# A nanobody against an acidic, partly hydrophobic face of tRNA adenosine deaminase

This site on the tRNA adenosine deaminase from Actinomycetes mixes acidic side chains with exposed hydrophobic ones, beside a loop whose backbone offers hydrogen bonds. The problem is to cover the greasy surface without stranding polar groups away from water.

Target: MTVLDHGDDDSGDFAAIAYREEEYWDVDLLPVTLTHDLKGLIHALRQQPSISGSLGLVSVGDDFFIIVRVYGEDVSLFLSDVTASVDWQVARDVLDYLDIDQPDDDDLDQVLPAGDLSIVADLGLDEMELGALAGDLDLYPDEVLASVSERLGFAQSFQRVLDGMG

Starting nanobody: EVQLVESGGGLVQPGGSLTLSCAASGFTVSDANSAWYRQAPGKKRELVAGINRDGSTKYADSVKGRFTISRDNAKNSVYLQMNSLRAEDTAVYYCAALRYLDNGLISKLYWGQGTLVTVSS

Predicted starting complex, target first:
């Protein structure tokens, strides 16, 4: 299950692209700098043609993940935890992109995802399932993305890419 | 205040049946996606069955044909009918509801406290 060392935030961050030309998915790593650069990530995804759009999968430390989906001019975003925007500019950039004010939620006991919970529902992981994965405090962000890859059908390629990070 | 209260758990022999109930308050159950999850000792919590706002359903492969999820909007409740129970169905079962807030831009997932199902000879 666990692919990355969860005791070192910088060594565990990644951005990956998943795309499909016909029935089969391909997964590649993107430059790790794109974990901090939402506009650059969207641009990179837009450059890759993909049936139903290309997916950006971002994992930041033990803290949060982002899913981006780009199909032509259409951009969909999902942020696993809005409270990440307190410490992480990329998470704030997601909220800004969605025109969401940061919630004042000091008494909230649960993770609140933002954005399109249906972002991959047509690909086999519906809103309830993604919401439950995002809210599962026993899972690290990369483990959640691994579960997403399994449900969408690219677990092997995703694991191979993460194994190559060394 | 939003609450989900599960009931109907208990001890049952293999091959038996149970009906779990989840009473929702603080929101209208038909406006949310609802699901049952379960967690056995030492295992990760897993989806058992879900029912979406539009009424569509889904099931884990391990329970297909044996379990049925349903929703009663008049009682603001969700049910899980469990038939042909097996020892591996032993777990704490949790009701979950996903509510959409702020025109769907924010969502919130609520959990009940769980009800224990034990399948034992």
């Amino acid at each position: 299950m666990t692919v990355l060392d969860h005791g070192d935030d910088d060594s565990g961050d990644f951005a990956a692209i998943a795309y499909r030309e016909e029935e089969y998915w391909d997964v590649d790593l993107l430059p790790v700098t794109l974990t901090h650069d939402l506009k650059g990530l969207i641009h990179a995804l837009r450059q890759q043609p993909s049936i139903s759009g290309s997916l950006g999968l971002v994992s930041v430390g033990d803290d949060f993940f982002i899913i981006v989906r780009v199909y032509g001019e259409d951009v969909s975003l999902f942020l696993s935890d809005v409270t990440a925007s307190v410490d992480w500019q990329v998470a704030r950039d997601v909220l800004d992109y969605l025109d969401i004010d940061q919630p004042d939620d000091d008494d909230l006991d649960q993770v609140l995802p933002a954005g399109d919970l249906s972002i991959v529902a047509d690909l086999g992981l519906d809103e309830m399932e993604l919401g439950a994965l995002a809210g599962d405090l026993d899972l690290y962000p990369d483990e959640v993305l691994a579960s997403v890859s399994e449900r969408l059908g690219f677990a092997q390629s995703f694991q191979r890419v993460l194994d190559g990070m060394g | 205040e939003v609450q989900l209260v599960e009931s109907g758990g208990g001890l049952v022999q293999p091959g038996g049946s149970l009906t779990l109930s989840c009473a929702a308050s603080g929101f209208t159950v038909s406006d949310a996606n609802s699901a049952w999850y379960r967690q056995a000792p030492g295992k990760k919590r897993e989806l058992v069955a879900g029912i979406n706002r539009d009424g569509s359903t889904k099931y884990a492969d391990s329970v297909k044909g044996r379990f049925t999820i349903s929703r009663d909007n008049a009682k603001n409740s969700v049910y899980l009918q469990m038939n042909s129970l097996r020892a591996e169905d032993t777990a704490v079962y949790y009701c979950a509801a996903l509510r959409y807030l702020d025109n769907g831009l924010i969502s919130k997932l609520y959990w009940g406290q769980g009800t224990l199902v034990t399948v034992s000879s």

Numbering runs sequentially along each chain, with no antibody scheme. Each effect reflects how a predictive model rates the interface, so structures and outcomes alike are computed rather than measured.

Initially, the binder's Ala35, Leu98 and Leu109 gather around target Met128 on a helix, and its Lys58 pairs with target Glu129. CDR3 also reaches the target loops around Ile100 and Gly115. Each candidate is made from the incumbent, the best design so far.

## CDR3 along the target loops

K108F replaces a CDR3 lysine that rests against target Leu112. From what the model says, it likely diminishes binding. No reliable placement emerges, so the contacts cannot say why a ring fails beside a leucine.

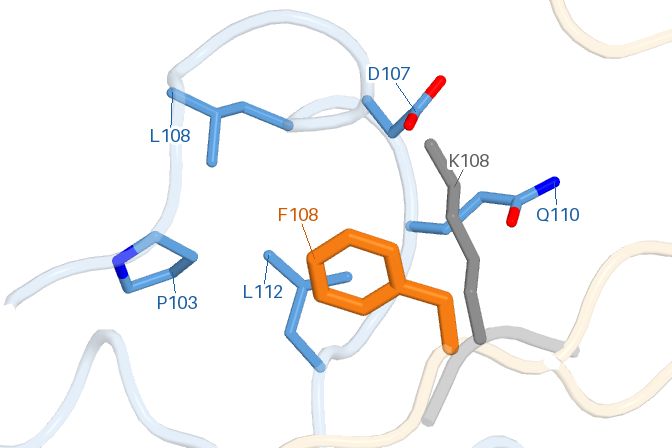
K108F near target Gln110 and Leu112, with the old side chain gray, the new one orange and target residues blue. In every panel, a dashed line is a polar contact in that particular model; the description keeps to bonds found in a majority of the models.

The next candidate combines Y100H, I106W and Y110L in CDR3. Binder Tyr100 grazes target Leu117 and Glu127, Ile106 leans on target Ile100, and Tyr110 has no lasting partner. Predicted affinity comes out about even, and the incumbent stays. Trp106 packs against target Pro113 and Leu117 and hydrogen-bonds to the loop backbone, while His100 and Leu110 make no steady contact. Losses elsewhere, including binder Leu105's backbone bond to target Gly115, may cancel the gain.

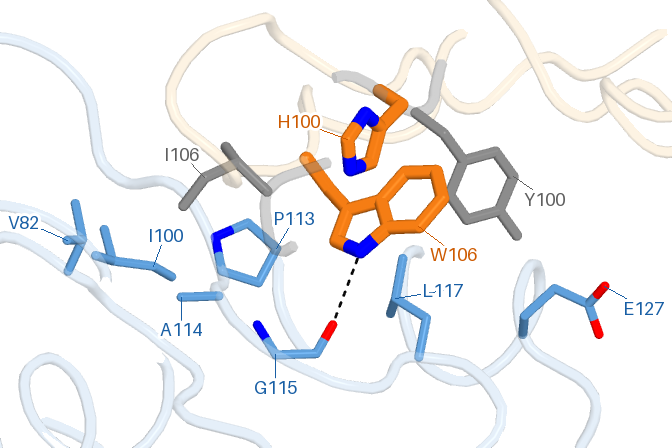
I106W and Y100H, with target Ile100, Pro113, Leu117 and Glu127.

S107L alters a CDR3 serine that just brushes target Leu112, Pro113 and Leu117. If you make this edit, predicted binding goes down. The model cannot settle the complex; perhaps leucine is too bulky so close to the loop.

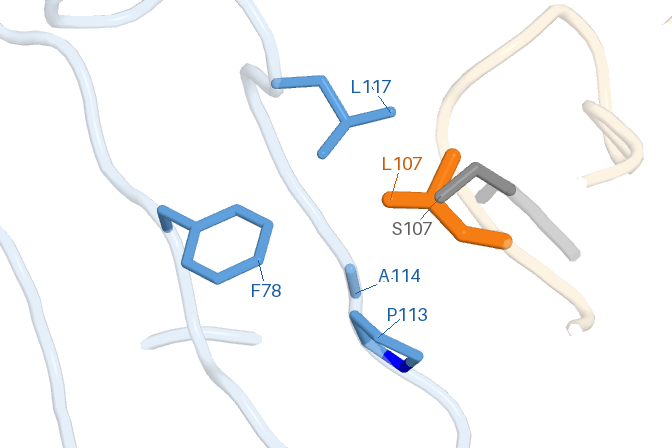
S107L, with target Phe78, Pro113, Ala114 and Leu117.

## CDR1 against the helix

A35K changes the CDR1 alanine lying against target Met128. Relative to the incumbent, the modelled interaction is weaker. The docking is uncertain, but burying a charge against methionine would plausibly be costly.

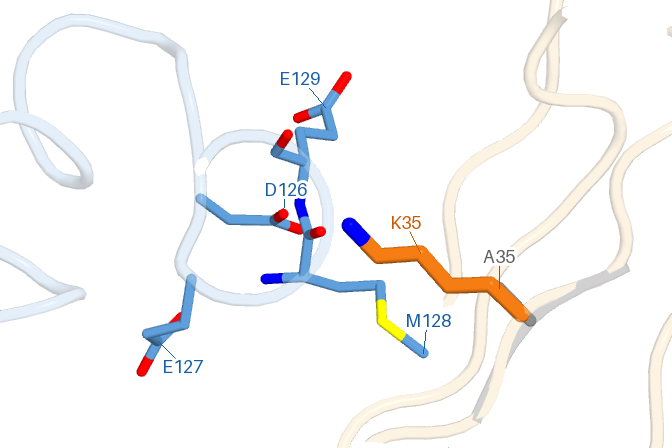
A35K laid onto the earlier design's pose, with target Asp126 through Glu129.

Nearby, N33I replaces an asparagine that only skims target Glu127 and Met128. This edit is predicted to strengthen binding, and it is carried forward. Isoleucine packs against both residues, and the pose shifts: binder Asn52 hydrogen-bonds to target Glu127 and Leu101 reaches target Val111, while Ile106 leaves target Ile100. Fuller contact with the helix probably helps, though the rearrangement may contribute too.

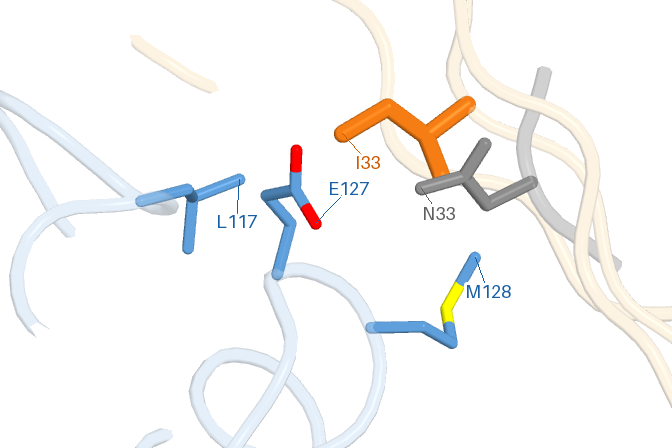
N33I, with target Leu117, Glu127 and Met128.

## Between the target loops and the helix

L101D, L105Y and I106Y come together in CDR3. Leu101 touches target Val111, and Leu105 covers target Ile100 and Pro103. Ile106 lies on target Pro113, Ala114 and Leu117, its backbone bonded to that loop. The model suggests that the set greatly diminishes binding, and it offers no trustworthy pose. A carboxylate beside valine or crowding by the tyrosines could be responsible.

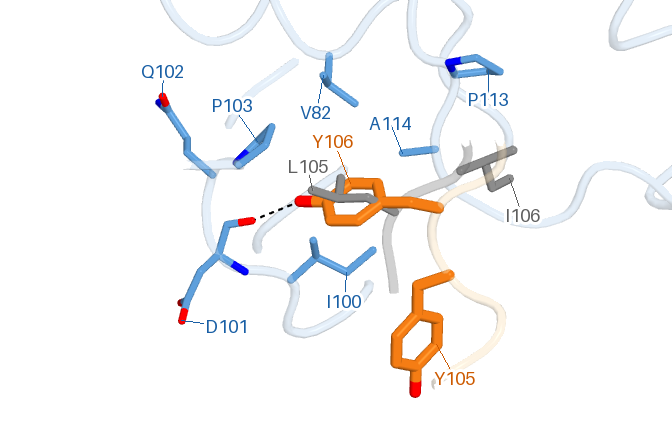
I106Y and L105Y, with target Ile100, Pro103, Pro113 and Ala114.

L101I, L105R and L109F revisit the leucines on target Val111 and on Ile100 and Pro103, and add the CDR3 leucine on target Met128 and Ala132. Computed affinity comes out ahead, making this the incumbent. In a shifted pose, Arg105 keeps target Ile100 and hydrogen-bonds to the backbone of target Asp99 and Gly115. Phe109 adds target Gly131 to the old contacts, while Ile101 disengages. Arginine can combine packing with hydrogen bonding, and a flat ring should suit a helix face of glycine and alanine, but the credit cannot be divided.

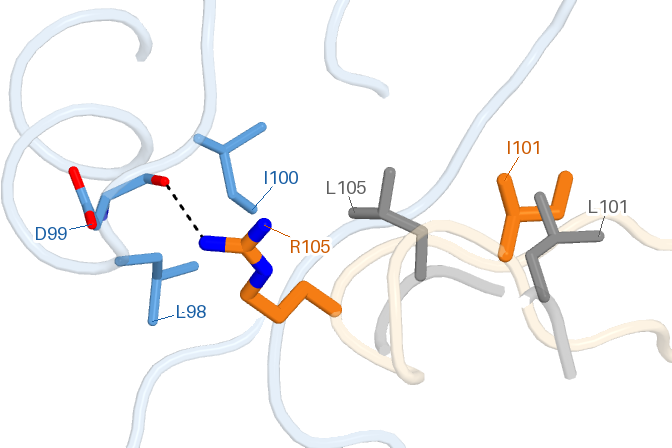
L105R and L101I, with the old binder laid onto the new pose beside target Leu98, Asp99 and Ile100.

I33D, D102G and I106W span CDR1 and CDR3. Ile33 sits on target Glu127 and Met128, while Ile106 is back on target Ile100, which Asp102 scarcely reaches. With these edits, expected binding goes up, and all are kept. Trp106 spreads over target Pro113, Ala114, Leu117 and Glu127 and hydrogen-bonds to the loop backbone. Gly102 has no steady partner, but binder Gly104 gains a backbone bond to target Gly115. Asp33 retains its packing despite the like charge of target Glu127, which now pairs with binder Arg53. The tryptophan is an attractive explanation, yet it brought no net gain in different company earlier.

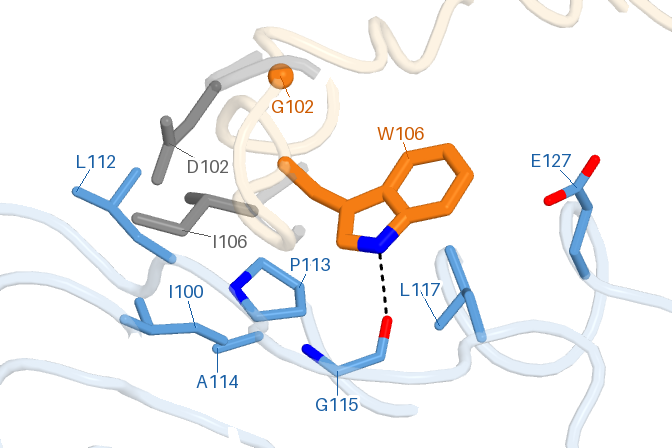
I106W and D102G, with target Ile100, Pro113, Gly115, Leu117 and Glu127.

## Charged edges and the CDR3 surface

R53F, K58V and R105Y each remove a positive charge. In CDR2, Arg53 and Lys58 form salt bridges with target Glu127 and Glu129, respectively. Arg105 now pairs with target Asp107, bonds to the backbone of target Asp101 and lies against target Val82 and Ile100. Compared with the incumbent, the predicted interaction is far weaker. No dependable complex forms in the model, probably because so much charge complementarity disappears at once.

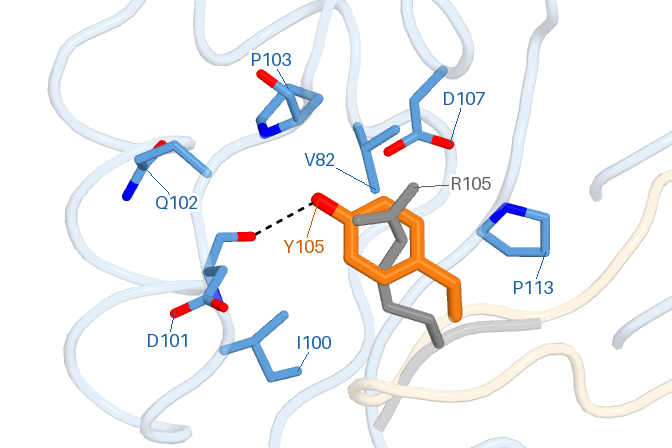
R105Y, with target Val82, Ile100, Asp101 and Asp107.

F109R exchanges the CDR3 ring covering target Met128, Gly131 and Ala132. The edit is computed to weaken binding sharply. The binder's position becomes doubtful; presumably this nonpolar patch offers little to repay stripping water from arginine.

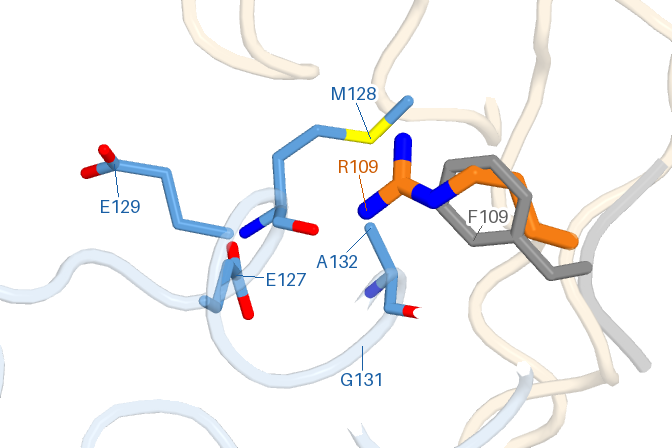
F109R laid onto the earlier design's pose, with target Met128, Gly131 and Ala132.

R105L, W106I and K108Q alter the arginine paired with target Asp107, the tryptophan across target Pro113 and Leu117, and a lysine grazing target Gln110 through Leu112. By the model's account, they likely reduce binding a great deal. Leu105 and Ile106 both settle on target Ile100, and Gln108 hydrogen-bonds to target Gln110. That apparently cannot replace the broad tryptophan contact and the lost salt bridges of binder Arg105 and Arg53.

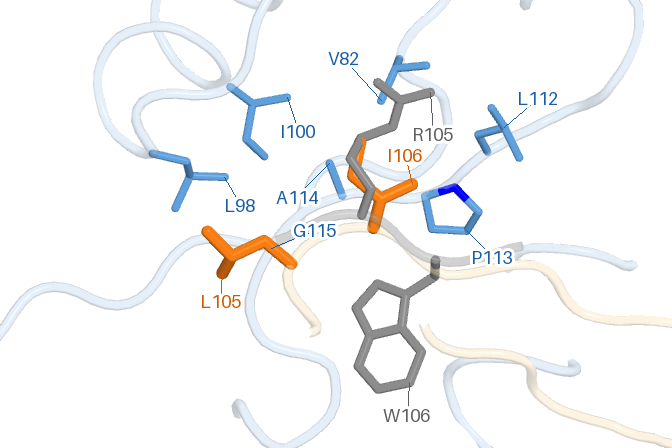
R105L and W106I, with target Ile100, Pro113 and Gly115.

N103I changes a CDR3 asparagine in only glancing contact with target Ile100. Its predicted affinity falls far behind the incumbent's. The pose is unresolved, and so slight a contact does not explain the loss. Asparagine may support the shape of the binder's loop.

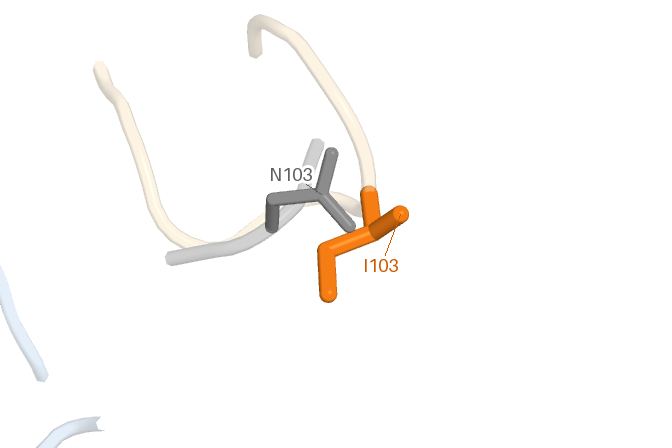
N103I, with no target residue close enough to be drawn.

## Around Met128 and its acidic neighbours

A35Y returns to the CDR1 alanine on target Met128. Make this edit and modelled binding rises substantially, so it joins the incumbent. Tyr35 packs against target Met128 and Ala132 and hydrogen-bonds to the methionine's backbone. Binder Asn52 gains hydrogen bonds to that backbone and to target Asp126, while Phe109 gives up the methionine. Since a large residue fits, lysine's earlier trouble was probably charge rather than size.

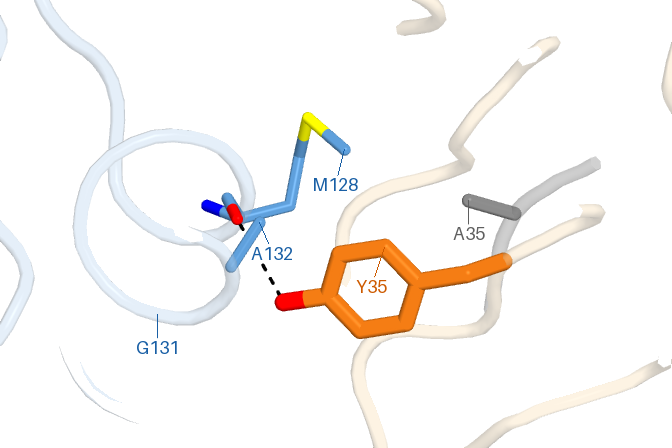
A35Y, with target Met128, Gly131 and Ala132.

R53Y, K58R and F109K all face the helix. Arg53 pairs with target Glu127, Lys58 with target Asp126 and Glu129, and Phe109 covers target Gly131, Ala132 and Gly135. Against the incumbent, the computed interaction is much weaker. Arg58 preserves the salt bridges, but Tyr53 hardly reaches target Glu127, and binder Asp33 loses its packing. Lys109 hydrogen-bonds to the helix backbone while covering less of it. Losing the ion pair at 53 and the ring at 109 seems the likelier cause, though neither is isolated.

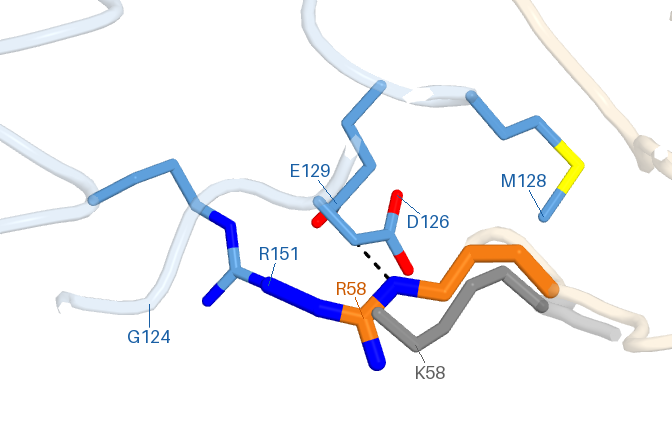
K58R, with target Asp126, Met128, Glu129 and Arg151.

N52S, L98T and G104A involve CDR2 and CDR3. Asn52 hydrogen-bonds to target Asp126 and Met128, Leu98 touches target Gly131, and Gly104 bonds backbone to backbone with target Gly115. Together the edits are predicted to weaken binding severely. No convincing pose remains. Serine may be too short, threonine may cover less surface, or alanine may strain a turn that needs glycine.

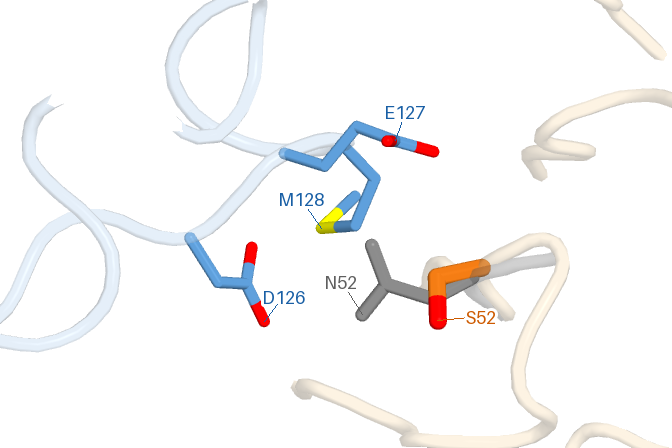
N52S laid onto the earlier design's pose, with target Asp126, Glu127 and Met128.

## The whole interface

The best design is the A35Y candidate, which carries N33D, A35Y, L101I, D102G, L105R, I106W and L109F relative to the start. It is predicted to bind far better than the starting nanobody, with a confidently modelled interface.

Final nanobody: EVQLVESGGGLVQPGGSLTLSCAASGFTVSDADSYWYRQAPGKKRELVAGINRDGSTKYADSVKGRFTISRDNAKNSVYLQMNSLRAEDTAVYYCAALRYIGNGRWSKFYWGQGTLVTVSS

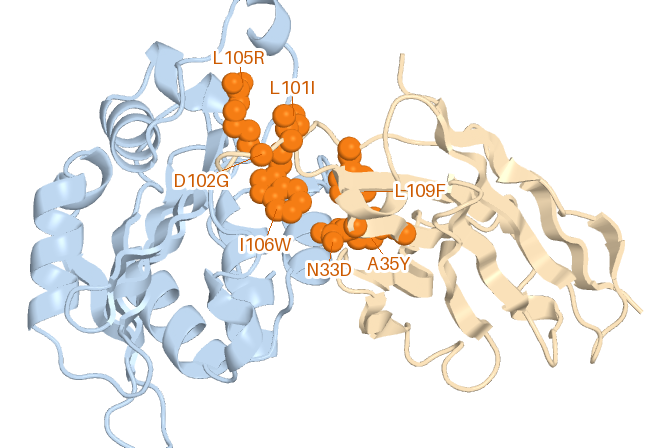
The final complex, with the target pale blue, the binder pale orange and side chains that differ from the start as orange spheres.

The predictions favor aromatic cover for the target helix. The clearest case is binder Tyr35, which both packs against target Met128 and bonds to its backbone, with Phe109 on the adjoining glycines and alanine. They also favor polar partners for target Asp126, Glu127 and Glu129, supplied by binder Asn52, Arg53 and Lys58. Along the target loops, they prefer binder Arg105 on target Ile100 and a broad Trp106 over target Pro113 and Leu117, with backbone pairing through binder Gly104. The evidence for these polar and loop positions comes from combined edits.

The predictions argue against positive charge at binder positions 35 and 109, and against stripping away the salt bridges. They also discourage the hydrophobic replacements tried at binder positions 103, 107 and 108, where even a lightly engaged residue is not necessarily free to change.